The target was a thiamine-binding protein domain-containing protein from the TACK group.

Target sequence: MVHAEISIYPMGTQSTSASFYIAKSIEAIRGLEGVRHEITPMGTLLEARTLGEIFEAADMMCEAVHNLGVGRVEVVLKVDSRRDKAQSMDDKMGSVKKHLGQDI

Starting antibody Fv, numbered sequentially along each chain: VH: EVKLLESGGGLVQPGGSLKLSCAASGFDIKRAALNWVRQAPGKGLEWIGEIRPFKDTTNYTPSLKDKFIISRDNAKNTLYLQMIKVRSEDTALYYCVRLSSSYWELSSWGQGTLVTVSA VL: QAVVTQESALTTSPGETVTLTCRSSTGAVADAYDVNWVQEKPDHLFTGLIGGRLKRVPGVPARFSGSLIGDKAALTITGAQTEDEAIYFCALIGPTYIVFGGGTKLTVL

Computed backbone of the complex, before any changes:
Amino acid sequence: MVHAEISIYPMGTQSTSASFYIAKSIEAIRGLEGVRHEITPMGTLLEARTLGEIFEAADMMCEAVHNLGVGRVEVVLKVDSRRDKAQSMDDKMGSVKKHLGQDI
Amino acid sequence: EVKLLESGGGLVQPGGSLKLSCAASGFDIKRAALNWVRQAPGKGLEWIGEIRPFKDTTNYTPSLKDKFIISRDNAKNTLYLQMIKVRSEDTALYYCVRLSSSYWELSSWGQGTLVTVSA
Amino acid sequence: QAVVTQESALTTSPGETVTLTCRSSTGAVADAYDVNWVQEKPDHLFTGLIGGRLKRVPGVPARFSGSLIGDKAALTITGAQTEDEAIYFCALIGPTYIVFGGGTKLTVL
């Protein structure tokens, strides 16, 4: 699996509330069976079978914000493309917990 | 309620062609990751291929690549499997299967359509 | 391409715990794949049991659980019931392909 974190910043809108535009970007990929997503306070976690599908999901999310009349969108996308081991986001946290010890 | 219903199976002669359909309801097929899977009589499951929501990308089992074409009609909410120059070993039940991205699960299966290749 | 190997047949009794395994020819299953488990009942009735990340599909009885044991994936039925007599397939979900195991016929006597 390929993992990413995406943050989308609509620029130059009349509203200071970004939550509407972020919600619409998530709706663009909701129910799309090429990507799994999870909302966080700082952005959106993405999981897909291929690197190309991460980029397609990001493109769809960004395009959804543009389609609401936003002329400029800033996107921060951090991608972890791993081909040596299948790993989920839960597995990444499990691996960190294992190295921190088991008796918490 | 999610449902998948295959149709278009039947008797076909070797070297012939046949187009199978899978009618979907309860979800939007254009946003779905869909697969064709077959089971020959008394045999296990064989993955034929997939179509993905991203640009309708298709992938196939390598040995089957030239025998099948997967496509979909989003307006009809229907998946297709085109069978090309069928052989007797293509006799099987053919299933459409949805791969859900919630936890990458093969959660929805059709009941299958039987293709019989006989001279 | 990976060859996926399962036990061809297993026999258990009602109330017993049984474990089915799934092995890839290319190495440890968890290293390359998300693993699914699927049940086939007569006549050709297929039901997803375990999805990726070892998650039980909603509506599947709690007696079914997925796990990783060494290089293998495992399906455990804790307290098998007569209705669990079926064929069980594992499926390895790769980047651009899915590979099914040969299936395990489970008999409950």

All structures and effects on binding came from computational prediction, and none was measured.

## Trial 1: heavy L99 and S100

Heavy L99→K and S100→E put charges into CDR-H3, where both old residues grazed target E33 and the leucine also brushed target R49. The pair was predicted to be very harmful and was dropped. No reliable pose emerged, leaving the cause unclear.

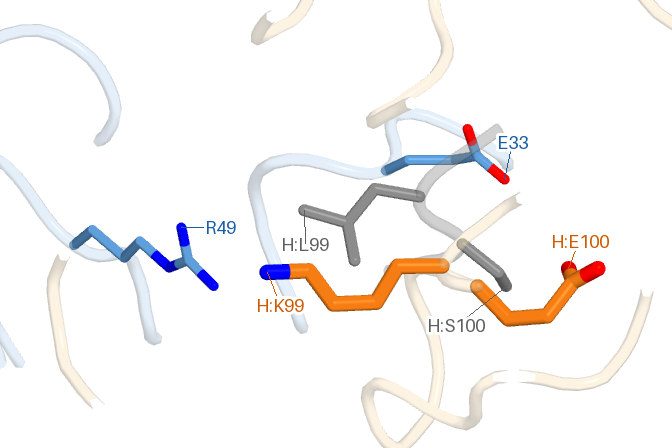
Heavy L99→K and S100→E with target E33 and R49, showing old side chains in gray, new ones in orange and the target in blue. In every panel, a dashed line is a polar contact in that particular model; the description keeps to bonds found in a majority of the models.

## Trial 2: heavy S102, light A32

Heavy S102→D changed a residue whose backbone hydrogen-bonded to target R36, and light A32→G one that only skimmed target A86. The substitutions were predicted to be harmless but no improvement, and were not kept. Both contacts persisted, probably because neither depended much on the side chain.

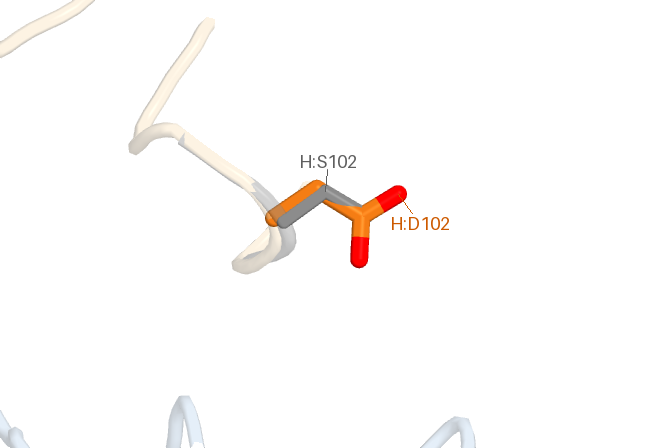
Heavy S102→D, with no target residue near enough to draw.

## Trial 3: heavy A33

Heavy A33→D was made in CDR-H1, where the alanine lay against target E33 and hydrogen-bonded to it through the backbone. This design was predicted to bind better and became the best design so far. The aspartate kept both interactions and added a salt bridge to target loop residue R49, the likely source of the gain.

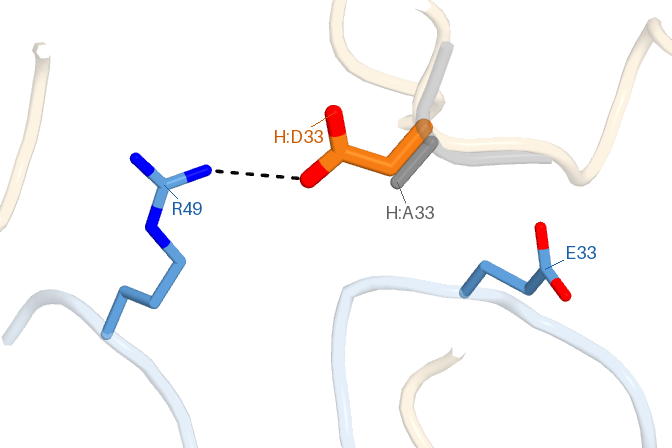
Heavy A33→D with target E33 and R49.

## Trial 4: light D34 and P95

Light D34→L replaced a CDR-L1 aspartate resting on target M1, and light P95→R a CDR-L3 proline at the fringe of target R49 and T50. Together they were computed to be favorable, and both were carried forward.

The leucine still rested on target M1, plausibly a better partner for methionine than a charged group. The arginine lay against target T50, despite the like charge of target R83 nearby. Light A30 also gained packing and a backbone hydrogen bond with target Q87. Neither substitution could be credited alone.

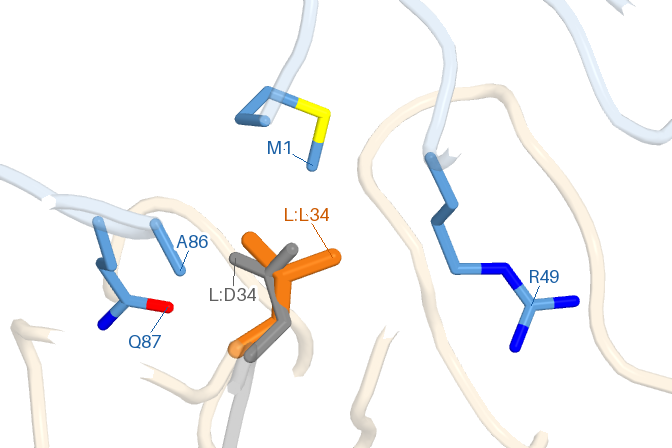
Light D34→L with target M1, R49, A86 and Q87.

## Trial 5: light D31 and R95

Light D31→F altered a residue bonded backbone to backbone with target K85 and A86, while light R95→Q removed the arginine on target T50. The variant came out behind the best design so far in the prediction.

The phenylalanine leaned on target D84 without the old hydrogen bonds, the glutamine turned to target R49, and light A30 let go of target Q87. A looser hold by CDR-L1 on this target segment may have been the cost.

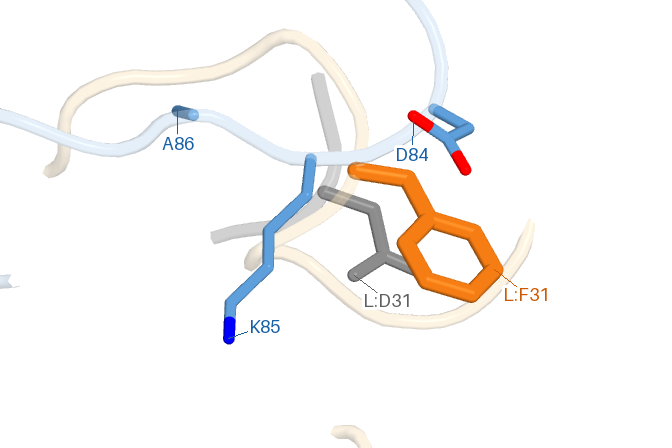
Light D31→F with target D84, K85 and A86.

## Trial 6: light A32 and R95

Light A32→G, at the edge of target A86, was paired with light R95→Q, again replacing the side chain on target T50. Binding was predicted to be worse, so neither stayed.

The glutamine hydrogen-bonded to the backbone of target R49, while CDR-L1 lost backbone bonds to target K85 and Q87. Since the glycine had been tolerated in trial 2, albeit in another background, losing the arginine was the likelier cause.

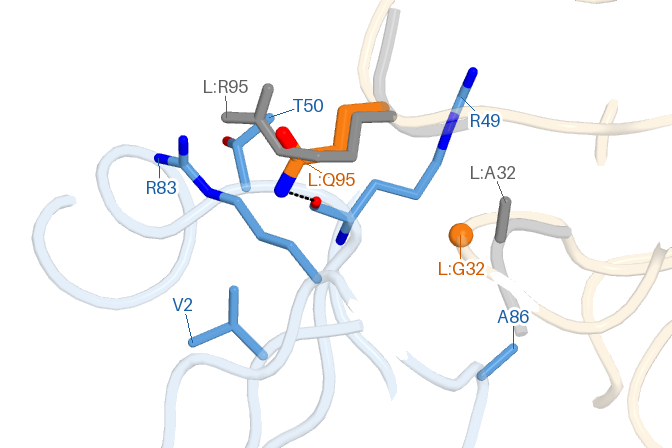
Light R95→Q and A32→G with target R49, T50, R83 and A86.

## Trial 7: heavy K55, light Y33

Heavy K55→E reversed a CDR-H2 charge lying against target helix residue E56, and light Y33→V shrank a residue that brushed target A86 and Q87. The prediction was unfavorable, and both were discarded.

The glutamate sat close to target E56, where repulsion was a plausible penalty. The valine made no lasting contact, and heavy D33 lost its backbone bond to target E33.

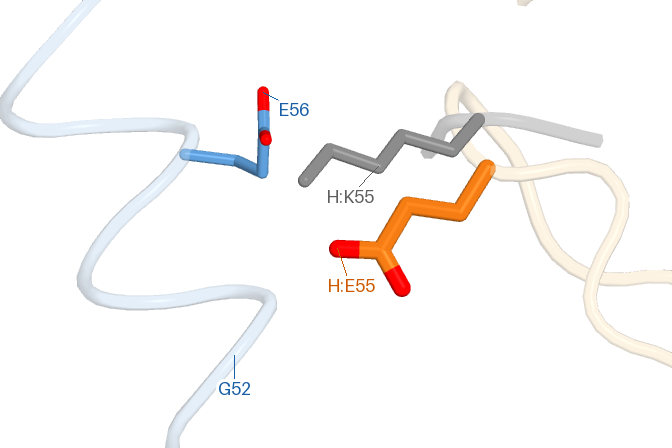
Heavy K55→E with target G52 and E56.

## Trial 8: light L54 and I93

Light L54→R replaced a CDR-L2 leucine that grazed target Q87, and light I93→R a CDR-L3 isoleucine packed against target R49. The pair was predicted to be severely damaging and was set aside. There was no dependable pose to inspect, though an arginine at light 93 might have been repelled by target R49.

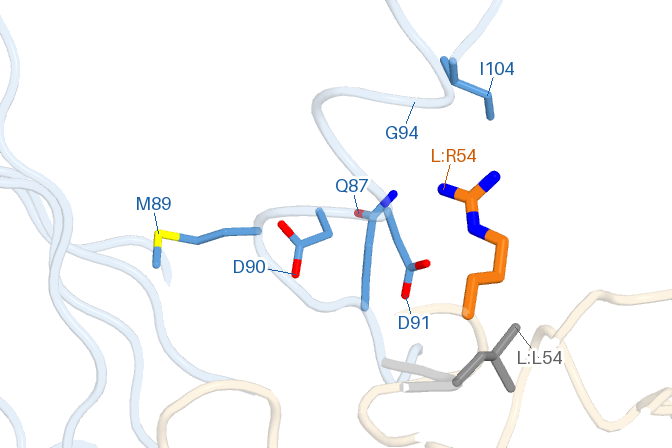
Light L54→R with target Q87, M89, D90 and D91.

## Trial 9: heavy L99, light A30

Heavy L99→I reshaped a side chain in slight contact with target E33 and R49. Light A30→V enlarged a residue that sat against target Q87 and shared backbone bonds with target A86 and Q87. This combination was predicted to bind worse and was not retained.

The valine lost steady contact with the target, and heavy S101 lost its bonds to the backbone of target L32 and V35. Branching close to the main chain may have disturbed either antibody loop.

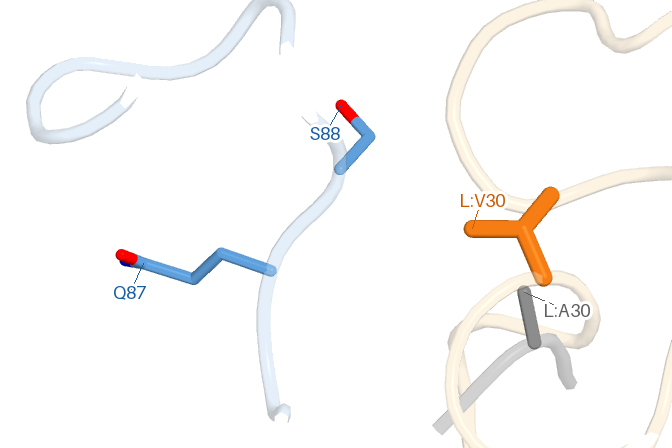
Light A30→V with target Q87 and S88.

## Trial 10: heavy D33, light L34

Heavy D33→L removed the aspartate paired with target R49, and light L34→T shortened the side chain on target M1. The best design so far stayed ahead in the prediction.

The new leucine kept the backbone bond to target E33 but could not form the salt bridge, and the threonine hardly reached target M1. Both losses probably mattered, in keeping with trials 3 and 4.

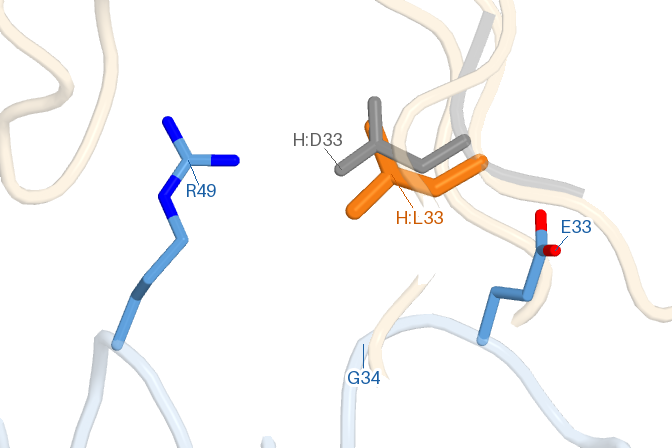
Heavy D33→L with target E33, G34 and R49.

## Trial 11: heavy R31, light L34

Heavy R31→I replaced a CDR-H1 arginine that lay on target L32 and hydrogen-bonded to the backbone of target A28 and R30, at a helix end. Light L34→R placed a charge against target M1. The result was computed to be strongly unfavorable, and neither was kept.

The isoleucine still met target L32 but could not make the arginine's side-chain hydrogen bonds. Light R34 stayed on target M1 and formed a salt bridge with target E47, which evidently did not rescue the design.

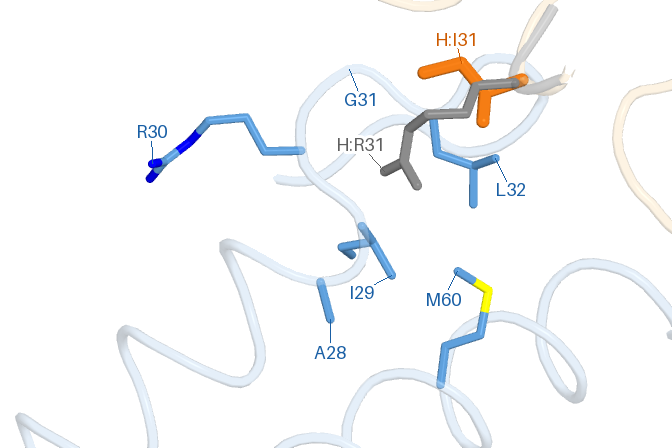
Heavy R31→I with target A28, R30, G31 and L32.

## Trial 12: heavy K55 and S101

Heavy K55→Y changed the lysine on target E56, and heavy S101→K a CDR-H3 serine that touched target E33 and bonded to the backbone of target L32 and V35. These were predicted to be harmful and were left out.

The tyrosine stayed on target E56 and hydrogen-bonded to target D59. The new lysine lay along target G31 to E33 without the serine's bonds, and heavy W104 lost its bond to target E47. The longer side chain may have displaced CDR-H3, and the positive charge beside target E56 was gone too.

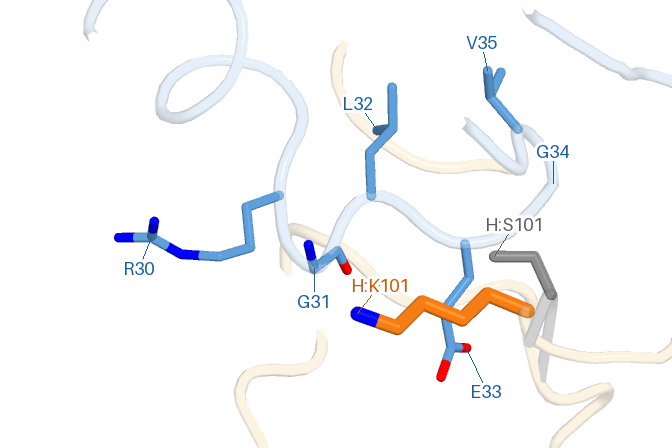
Heavy S101→K with the target loop from R30 to V35.

## Trial 13: heavy P53 and F54

Heavy P53→A and F54→I made neighboring CDR-H2 residues smaller. The proline had rested on target L32 and E33, and the phenylalanine on target L32, G34, V35, E53 and E56. The pair was predicted to be advantageous and was adopted.

The isoleucine covered the same patch, while the alanine made only slight contact. Heavy D33 gained packing on target E33 and a hydrogen bond to the backbone of target G34, although heavy S101 lost its bonds to target L32 and V35. Less bulk may have let the target loop settle closer to CDR-H1.

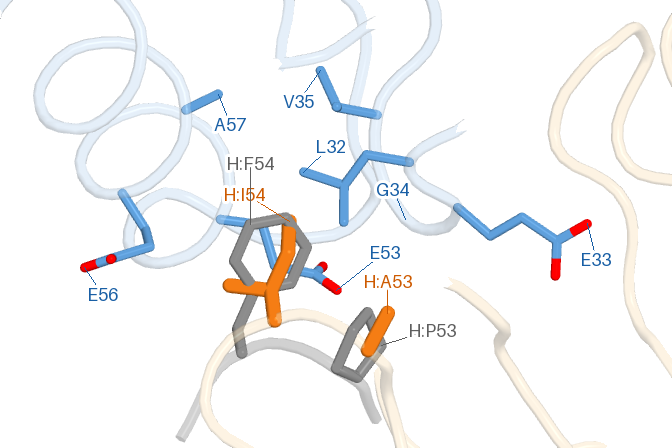
Heavy F54→I and P53→A with target L32 to V35, E53 and E56.

## Trial 14: heavy A32 and W104

Heavy A32→E added a charge at the margin of target E33. Heavy W104→A removed a CDR-H3 tryptophan that covered target M1, G34, R36, E47 and A48 and hydrogen-bonded to target E47. The variant fell far behind in the prediction and was dropped.

No trustworthy pose was found. Losing so broad a contact was a likely cause, though repulsion from target E33 could have contributed.

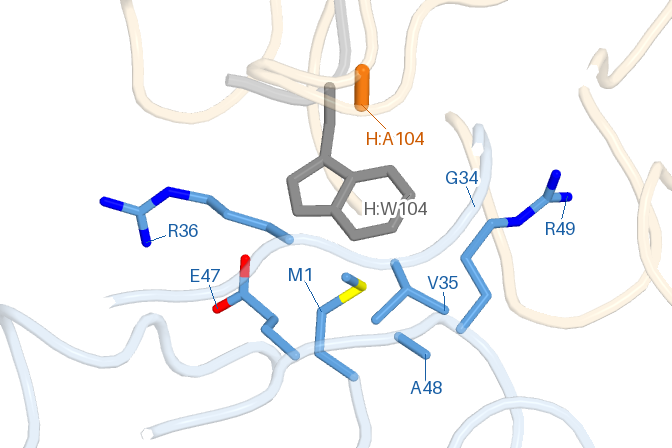
Heavy W104→A with target M1, G34 to R36 and E47 to R49.

## Trial 15: heavy R31 and R98

Heavy R31→I again replaced the arginine bonded to the backbone of target A28 and R30, and heavy R98→Y replaced one salt-bridged to target E33. Predicted binding was worse, so the best design so far stood.

The isoleucine again lacked the helix-end bonds, and the tyrosine offered target E33 a neutral hydrogen bond. Heavy D33 also lost its salt bridge to target R49. Weaker charge pairing probably contributed.

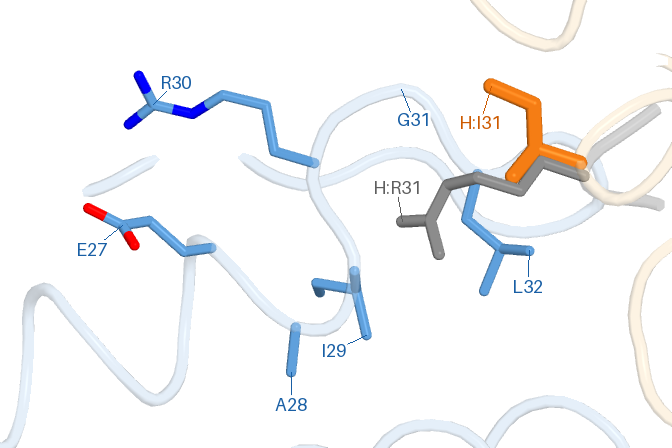
Heavy R31→I with target E27 to L32.

## Final design

The best design came from trial 13 and carried heavy A33→D, P53→A and F54→I with light D34→L and P95→R. It was predicted to bind far better than the start, with a confidently modelled interface.

Final sequence: VH: EVKLLESGGGLVQPGGSLKLSCAASGFDIKRADLNWVRQAPGKGLEWIGEIRAIKDTTNYTPSLKDKFIISRDNAKNTLYLQMIKVRSEDTALYYCVRLSSSYWELSSWGQGTLVTVSA VL: QAVVTQESALTTSPGETVTLTCRSSTGAVADAYLVNWVQEKPDHLFTGLIGGRLKRVPGVPARFSGSLIGDKAALTITGAQTEDEAIYFCALIGRTYIVFGGGTKLTVL

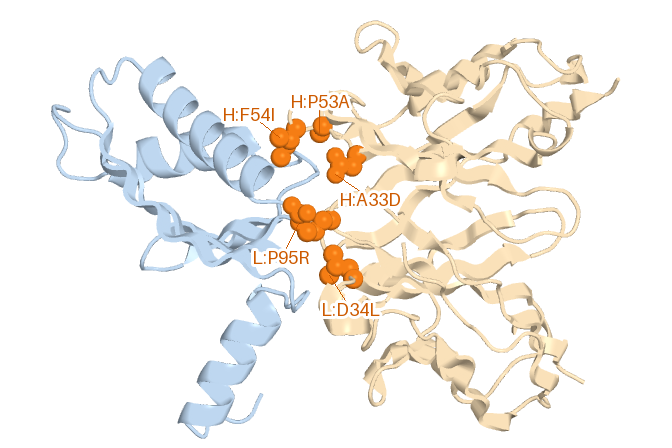
The final complex, with the target in pale blue, the binder in pale orange and side chains changed from the start as orange spheres.

## What the target wanted

The predictions favored matched charges in the heavy chain: D33 and E50 for target R49, R98 for target E33, R52 for target E53 and K55 for target E56. Only heavy D33 was tested alone. They also favored a hydrogen-bond donor such as heavy R31 at the target's helix end, and a small polar residue at heavy 101 beside the target loop.

For packing, they favored tryptophan at heavy 104 across the target strands, alanine with isoleucine at heavy 53 and 54, leucine at light 34 on target M1 and isoleucine at light 93 on target R49. Arginine at light 95 suited target T50, and light A30 and D31 held the target backbone around A86.

The predictions argued against like charges facing target E56 and possibly E33 or R49, against new charges at heavy 99 and 100 together, and against larger side chains at light 30, light 31 or heavy 101, where backbone hydrogen bonds were lost.